# Reading a nanobody's interface with a STAS domain

The starting design is a nanobody that sits against two helices and the adjoining loops of a STAS domain-containing protein. Nothing here has been tested at the bench: every structure and every effect on binding is a computed prediction.

Target sequence: MTVKFEKEPHARHTMIRVSGRLRSKHLDELKVQLAEAQPRIVLDLNGVTLVDIEIVRFLNDCEDAGVELLNCRPYIREWMIRENEREE

Starting nanobody: EVQLVESGGGLVQPGGSLTLSCAASGSISSYNVLAWYRQAPGKKRELVAGIILGDIKKYMDSVKGRFTISRDNAKNSVYLQMNSLRAEDTAVYYCAAANGLYGDDAYWGQGTLVTVSS

This is the structural model for those sequences.
């Protein structure tokens, strides 16, 4: 199963476009993309069709840290909200 | 609020090594950012190394391969191992903990001076 990351540097931010079925086994690669990005980071999730719970938790951590999430599908956003309410 | 105390600074010859430590007054495991910054006289404070989002390590270009950031959650401590030190590394080094990546909500230590000189 293939997930794709496309990094687009801009003057004031780095856009990381993600597409495919984003699962916990892709976390190491996603973290590499985040480590290489400029201080302001935008994740474009328009192409993400499927996630697992580990991804949901990581996306919440990203958003809490100031990463902007674009085009997140409603079911993913709903799941993120529920998981965030359970955090300790 | 967490209090951060840096230690380990000092005078060292070029090519030498130092380990900086940052002791926190409370748990560091919940912060999204743990970082070392430095500020030389007349310059802006700059990010040297950071641990973001749990375990992602970032380094400024000039220190890659020479410096290593690490953490010990049980000791509420953050470390910076500095090897192959150069005169340009001379600065006051600050430990920081924050929830945001951009430093707006950071807690800062008082700093520890590192001088690299013959």
């Amino acid at each position: 199963m293939t997930v794709k990351f496309e990094k687009e540097p801009h003057a004031r931010h780095t856009m990381i476009r993600v597409s495919g079925r984003l699962r916990s086994k892709h976390l190491d690669e996603l973290k590499v993309q985040l480590a290489e990005a400029q201080p302001r980071i935008v994740l474009d999730l328009n192409g993400v069709t499927l996630v697992d719970i580990e991804i949901v938790r990581f996306l919440n951590d990203c958003e809490d840290a100031g990463v902007e999430l674009l085009n997140c599908r409603p079911y993913i956003r709903e799941w993120m909200i529920r998981e965030n309410e359970r955090e300790e | 609020e967490v209090q951060l105390v840096e230690s380990g600074g000092g005078l060292v010859q070029p090519g030498g090594s130092l380990t900086l430590s940052c002791a926190a007054s409370g748990s560091i495991s919940s912060y999204n950012v743990l970082a070392w910054y430095r500020q030389a006289p007349g310059k802006k404070r700059e990010l040297v190394a950071g641990i973001i989002l749990g375990d992602i390590k970032k380094y400024m270009d000039s220190v890659k391969g020479r410096f290593t950031i690490s953490r010990d959650n049980a000791k509420n401590s953050v470390y910076l191992q500095m090897n192959s030190l150069r005169a340009e590394d001379t600065a006051v080094y600050y430990c920081a903990a924050a929830n945001g990546l951009y430093g707006d909500d950071a807690y800062w230590g008082q700093g520890t001076l590192v001088t690299v000189s013959s």

Numbering runs sequentially along each chain, without an antibody scheme. The nanobody's CDR2 region covers the helices with Leu53, Asp55, Ile56 and Lys58. Asn32 in CDR1 rests on target Ala65, while Leu101 and Tyr102 in CDR3 reach from there to target Pro39, Arg40 and Ile41. Each mutant is compared with its parent, the best design so far.

## CDR2 on the helices, CDR3 on the loops

The first substitution is I56F. Binder Ile56 nestles against target Lys31, Leu34 and Ala35. Modelled with the target, the mutant appears to be a far weaker binder. It has no reliable placement, perhaps because a rigid ring cannot fit where the smaller, branched isoleucine does.

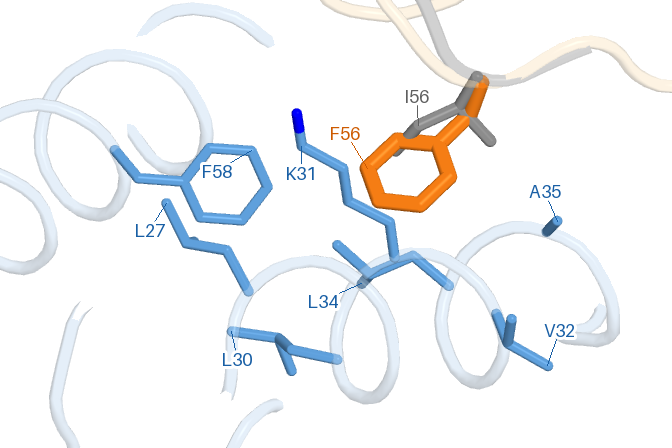
I56F overlaid on the parent's pose near target Lys31, Leu34 and Ala35, with the old side chain gray, the new one orange and target residues blue. The close-ups each come from a single predicted structure, whose polar contacts are dashed; the text goes by what most predictions agree on, which may be fewer bonds.

I56Y/K58I/Y102K changes the same isoleucine and two more binder residues. Lys58 touches target Ala35 and hydrogen-bonds to the Ala37 backbone. Tyr102 lies against target Pro39, Arg40 and Gly66 and hydrogen-bonds to the Ile41 backbone. The prediction is that this mutant binds much worse. No convincing complex emerges, and with three contact residues replaced, the blame cannot be assigned.

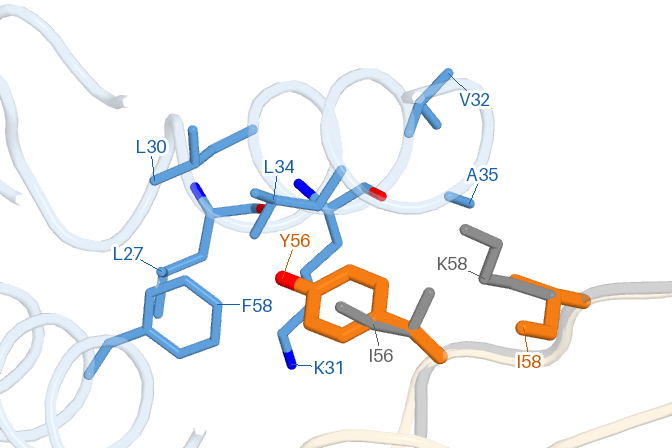
I56Y and K58I overlaid on the parent's pose beside target Lys31, Leu34 and Ala35.

A98G/G100Y/Y102S stays within CDR3. Binder Ala98 has no lasting contact, Gly100 grazes target Ala65, and Tyr102 supplies the bond to target Ile41. Once these substitutions are in, predicted affinity is far lower. The binding geometry becomes uncertain, which could reflect the lost tyrosine contacts, a reshaped loop or both.

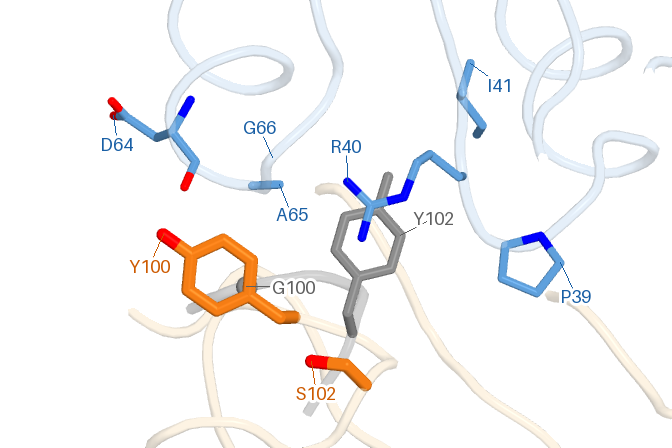
Y102S and G100Y overlaid on the parent's pose near target Pro39, Ile41 and Ala65.

K58Q replaces the binder lysine beside target Ala35 and Ala37 with a neutral amide. Computed binding comes out stronger than the parent's. Gln58 still touches Ala35, but now hydrogen-bonds to the backbone of target Leu34. A shorter side chain that can both donate and accept hydrogen bonds may suit the exposed backbone at this helix end. K58Q is carried forward.

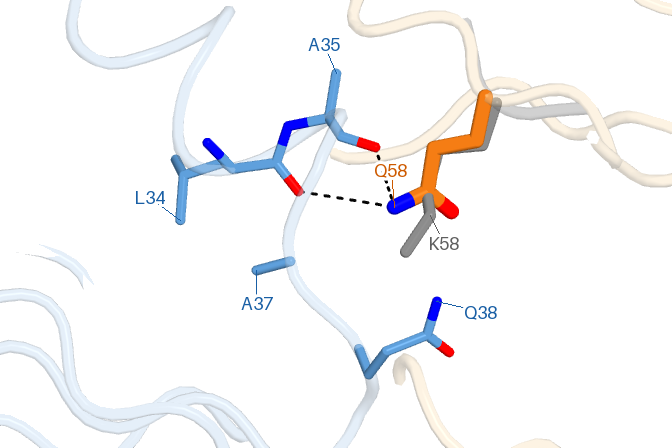
K58Q beside target Leu34, Ala35 and Ala37.

Next is I56W/Q58V/D104Y. In the new parent, Ile56 also reaches target Phe58, Gln58 bonds to target Leu34, and Asp104 makes no regular contact. The nanobody's predicted grip is greatly loosened. The model cannot settle on a complex. Tryptophan may crowd the helix, and valine's side chain cannot hydrogen-bond, but this mutant does not separate the effects.

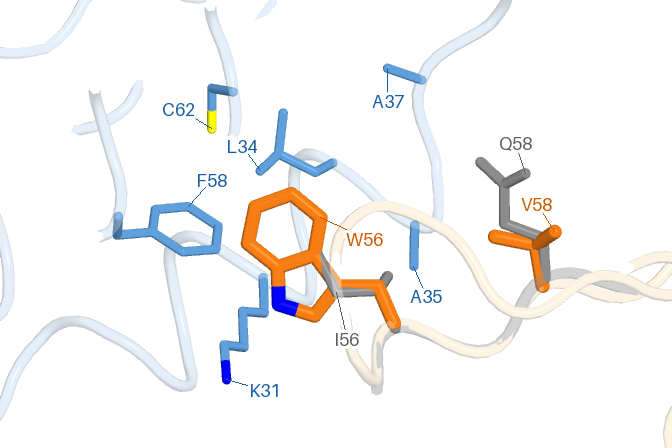
I56W and Q58V overlaid on the parent's pose near target Leu34, Ala35 and Phe58.

## Around target Ala65 and Ile41

L101D/Y102F/D104I alters three CDR3 residues. Binder Leu101 rests on target Ala65, and their backbones share a hydrogen bond. Tyr102 now bonds to the backbones of target Ile41 and Gly66, while Asp104 has no steady partner. In the model, this mutant looks like a much weaker binder. Its position is unresolved. Putting a charge against alanine could be costly, as could removing the tyrosine hydroxyl.

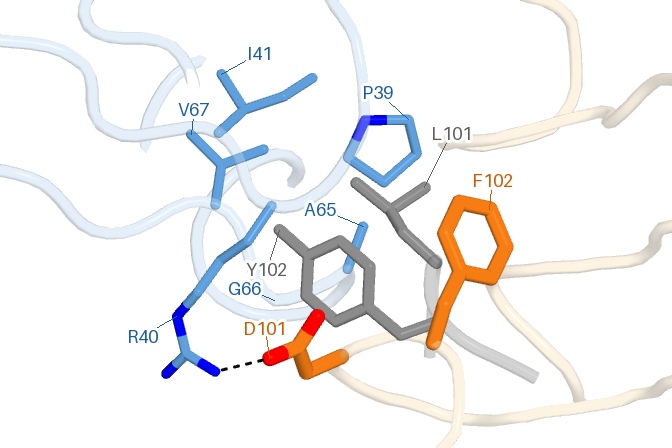
Y102F and L101D with target Pro39, Ile41, Ala65 and Gly66.

Y102F alone keeps the ring that lies against target Pro39, Arg40 and Gly66 and removes only its hydroxyl. The computed verdict is that it binds far worse. No dependable arrangement is found, suggesting that in this parent the ring needs its polar tip to sit well beside the target backbone.

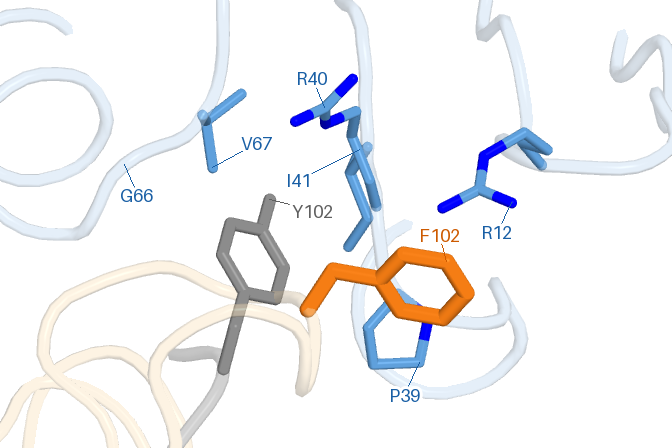
Y102F among target Pro39, Arg40, Ile41 and Gly66.

N32M swaps the small CDR1 amide touching target Ala65 for a longer, nonpolar side chain. With methionine in the sequence, expected affinity is lower. Met32 still touches Ala65, so the contacts do not explain the drop.

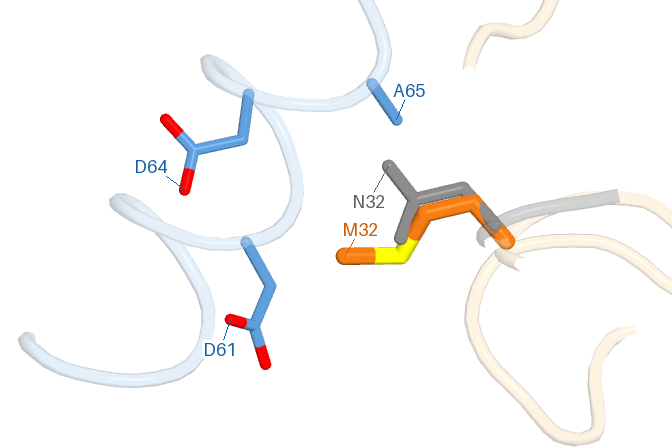
N32M near target Asp61, Asp64 and Ala65.

## The helix carrying target Leu34 and Ala35

Q58F puts a ring in place of the binder glutamine that bonds to target Leu34 and touches Ala35. Predicted binding comes out far weaker than the parent's. The nanobody finds no clear seat. Both lysine and glutamine can donate a hydrogen bond to the target backbone here, and phenylalanine's inability to do so is a plausible cause.

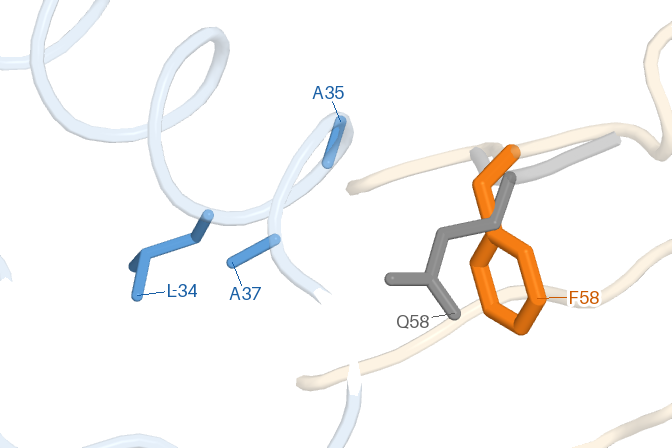
Q58F overlaid on the parent's pose beside target Leu34, Ala35 and Ala37.

I56V trims one carbon from the binder side chain that meets target Lys31, Leu34, Ala35 and Phe58. The modelled grip loosens. Val56 keeps Lys31 and Ala35 but loses Leu34 and Phe58, so isoleucine's extra length probably matters for reaching those hydrophobic residues.

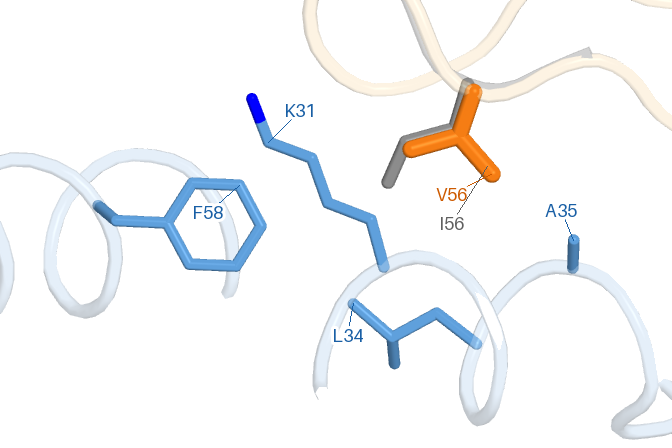
I56V against target Lys31, Leu34, Ala35 and Phe58.

I56W places the largest side chain among those same target residues, this time with no other substitution. Modelled in complex, the mutant seems a far weaker binder. It yields no trustworthy structure. Together with phenylalanine and valine, this points to a site with a narrow tolerance for size and shape.

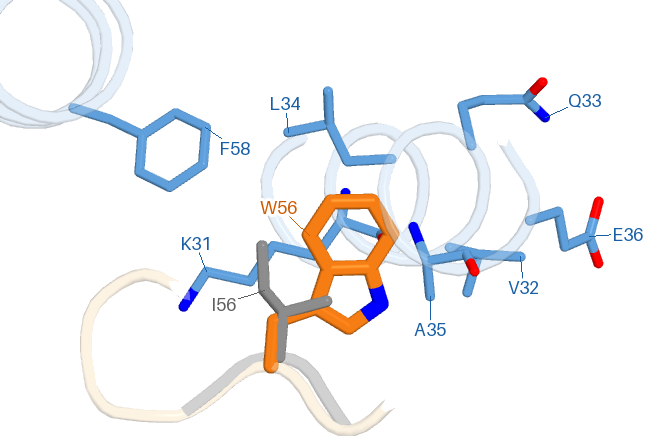
I56W overlaid on the parent's pose near target Lys31, Leu34, Ala35 and Phe58.

## Target Asp61 to Ala65 and the neighbouring loops

G100K adds a long, positively charged side chain where the binder's glycine only brushes target Ala65. Here the prediction is that the mutant binds better. Lys100 lies against Ala65 and hydrogen-bonds to the backbone of target Asp64, although binder Tyr102 loses its bond to target Gly66. Lysine likely suits this acidic helix end, where backbone carbonyls are available. G100K joins K58Q in the parent.

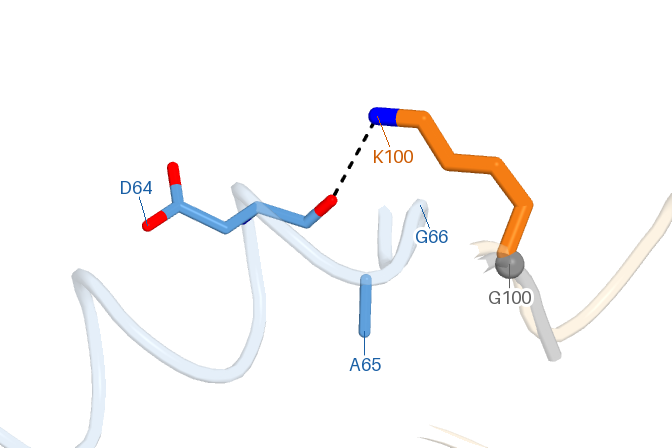
G100K beside target Asp64, Ala65 and Gly66.

L53H changes the binder leucine that covers target Asp61, Cys62 and Ala65. Once histidine is in place, computed affinity is much lower. The model offers no firm placement. A flat, polar ring is probably a poor replacement for leucine's hydrocarbon surface against this helix.

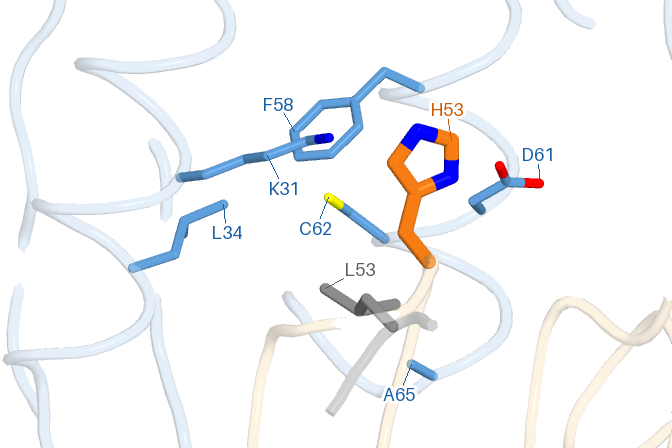
L53H with target Phe58, Asp61, Cys62 and Ala65.

N99K/L101I/Y102G returns to CDR3. Binder Asn99 skims target Asp64 and Ala65, Leu101 holds the backbone bond with Ala65, and Tyr102 touches target Arg40 and Gly66 while bonding to Ile41. With these substitutions, predicted binding comes out stronger than the parent's, and all three are carried forward.

Ile101 keeps the Ala65 contacts and adds packing against target Pro39. Lys99 remains peripheral, Gly102 hardly reaches Pro39, and binder Ile56 loses touch with target Phe58. The new packing may help, but no substitution can be credited alone. The contacts also leave unexplained why the tyrosine can go when Y102F was so costly. Perhaps Lys100 and Ile101 now secure the loop, or glycine lets it bend differently.

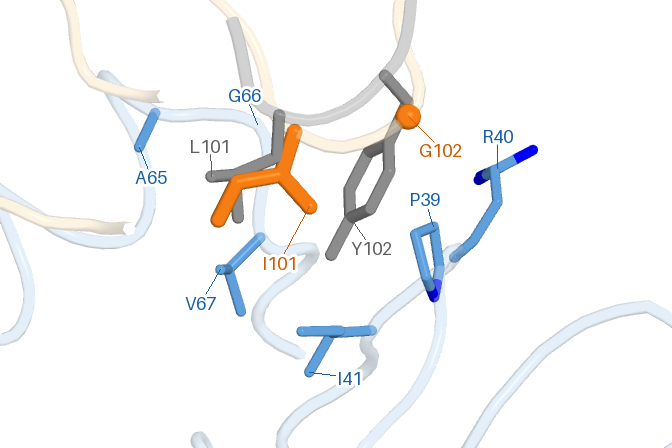
L101I and Y102G near target Pro39, Arg40, Ile41 and Ala65.

## Target Lys31 and the face across both helices

D55W replaces the binder aspartate that forms a salt bridge with target Lys31. The expected grip is loosened a great deal. No well-defined complex remains. Tryptophan cannot pair with the lysine's charge as a carboxylate does, and its bulk may add to the cost.

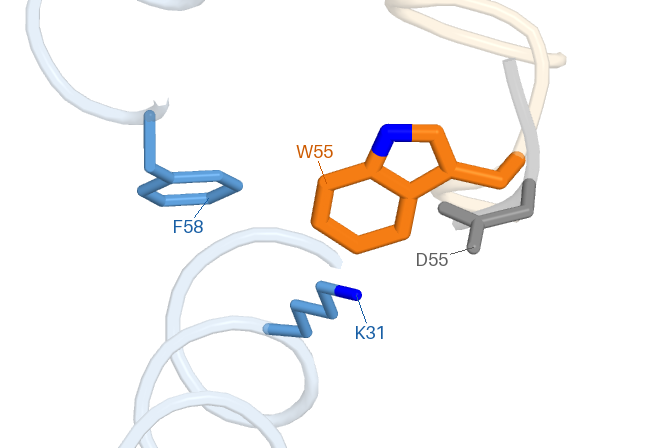
D55W beside target Lys31 and Phe58.

L53I/I56H/Q58F changes three CDR2 contacts. Binder Leu53 sits on target Asp61, Cys62 and Ala65, and Ile56 on target Lys31, Leu34 and Ala35. Gln58 now bonds to the backbones of target Leu34 and Ala37. As modelled, the mutant appears to bind far more weakly.

The nanobody shifts position. Ile53 adds target Phe58 to leucine's contacts, His56 hydrogen-bonds to target Asp61, and the binder's new Phe58 lies across target Asp28, Lys31, Val32 and Ala35. Binder Leu47 and Ile52 gain contacts too. However, Asp55 loses its salt bridge, Lys100 its hydrogen bond and Asn32 its contact with target Ala65. The added packing apparently cannot repay those losses.

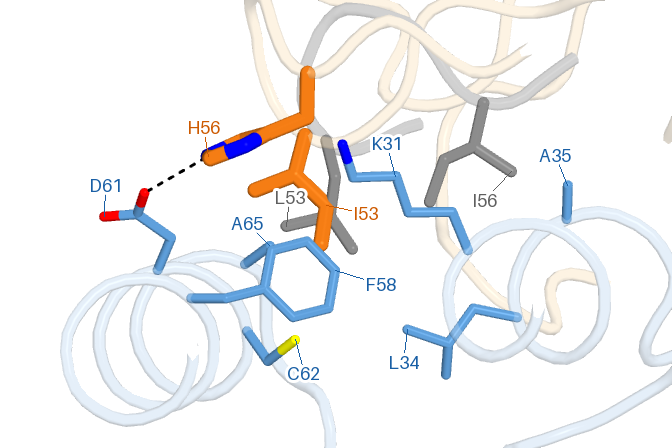
L53I and I56H among target Lys31, Phe58, Asp61 and Cys62.

I56E introduces a negative charge where the binder's isoleucine meets target Lys31, Leu34 and Ala35. The model's answer is that it binds much worse. Its placement is uncertain. Despite the nearby lysine, stripping water from a carboxylate to set it against leucine and alanine is probably too expensive.

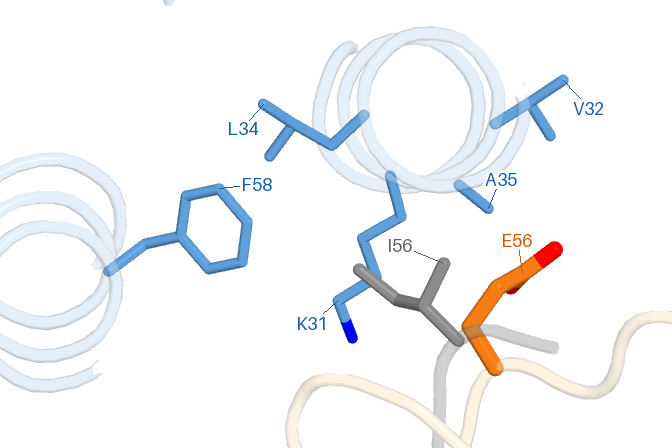
I56E near target Lys31, Leu34 and Ala35.

L53K/I56V/I101N changes binder Leu53 by target Cys62, Ile56 by target Leu34, and Ile101 between target Pro39 and Ala65. With all three in the sequence, predicted affinity is far lower. No credible bound arrangement appears. I56V was unfavorable alone in an earlier parent, and making two other hydrophobic contacts polar may compound the loss.

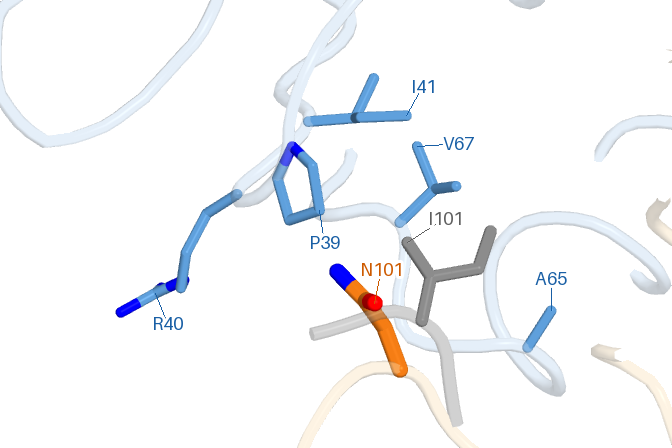
I101N overlaid on the parent's pose near target Pro39, Ala65 and Val67.

## The whole interface

The best design carries K58Q/N99K/G100K/L101I/Y102G. It is predicted to bind far better than the starting nanobody, and its interface is modelled with confidence.

Final nanobody: EVQLVESGGGLVQPGGSLTLSCAASGSISSYNVLAWYRQAPGKKRELVAGIILGDIKQYMDSVKGRFTISRDNAKNSVYLQMNSLRAEDTAVYYCAAAKKIGGDDAYWGQGTLVTVSS

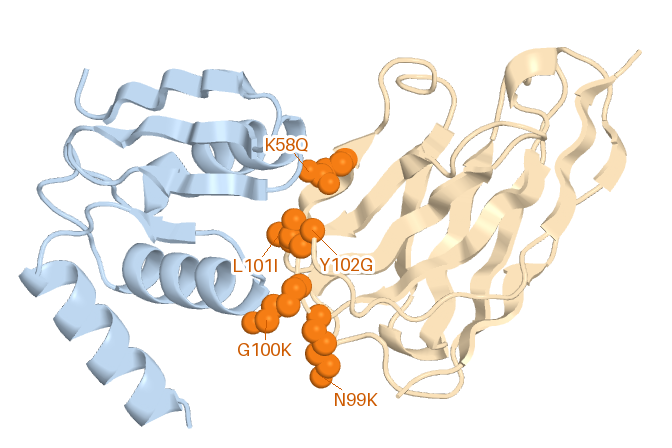
The final complex, with the target pale blue, the binder pale orange and side chains that differ from the start as orange spheres.

The predictions favor medium-sized aliphatic side chains at the core of the binder's interface: Leu53 on target Asp61, Cys62 and Ala65, Ile56 on target Lys31, Leu34 and Ala35, and Ile101 between target Pro39 and Ala65. Position 56 looks especially particular, since smaller, aromatic and acidic replacements all fare worse.

Around that core, they favor polar binder residues with specific partners. Asp55 pairs with target Lys31, Gln58 bonds to the backbones of target Leu34 and Ala37, and Lys100 bonds to the backbone of target Asp64. Asn32 also hydrogen-bonds to Asp64 in the final complex, and Ile101 keeps the backbone bond with target Ala65.

They argue against rings at binder positions 53, 55, 56 and 58, against charge in the hydrophobic core, and against trading polar anchors for extra packing. Position 102 seems to depend on its neighbours: tyrosine is strongly preferred to phenylalanine in the original loop, while glycine is accommodated alongside Lys99, Lys100 and Ile101.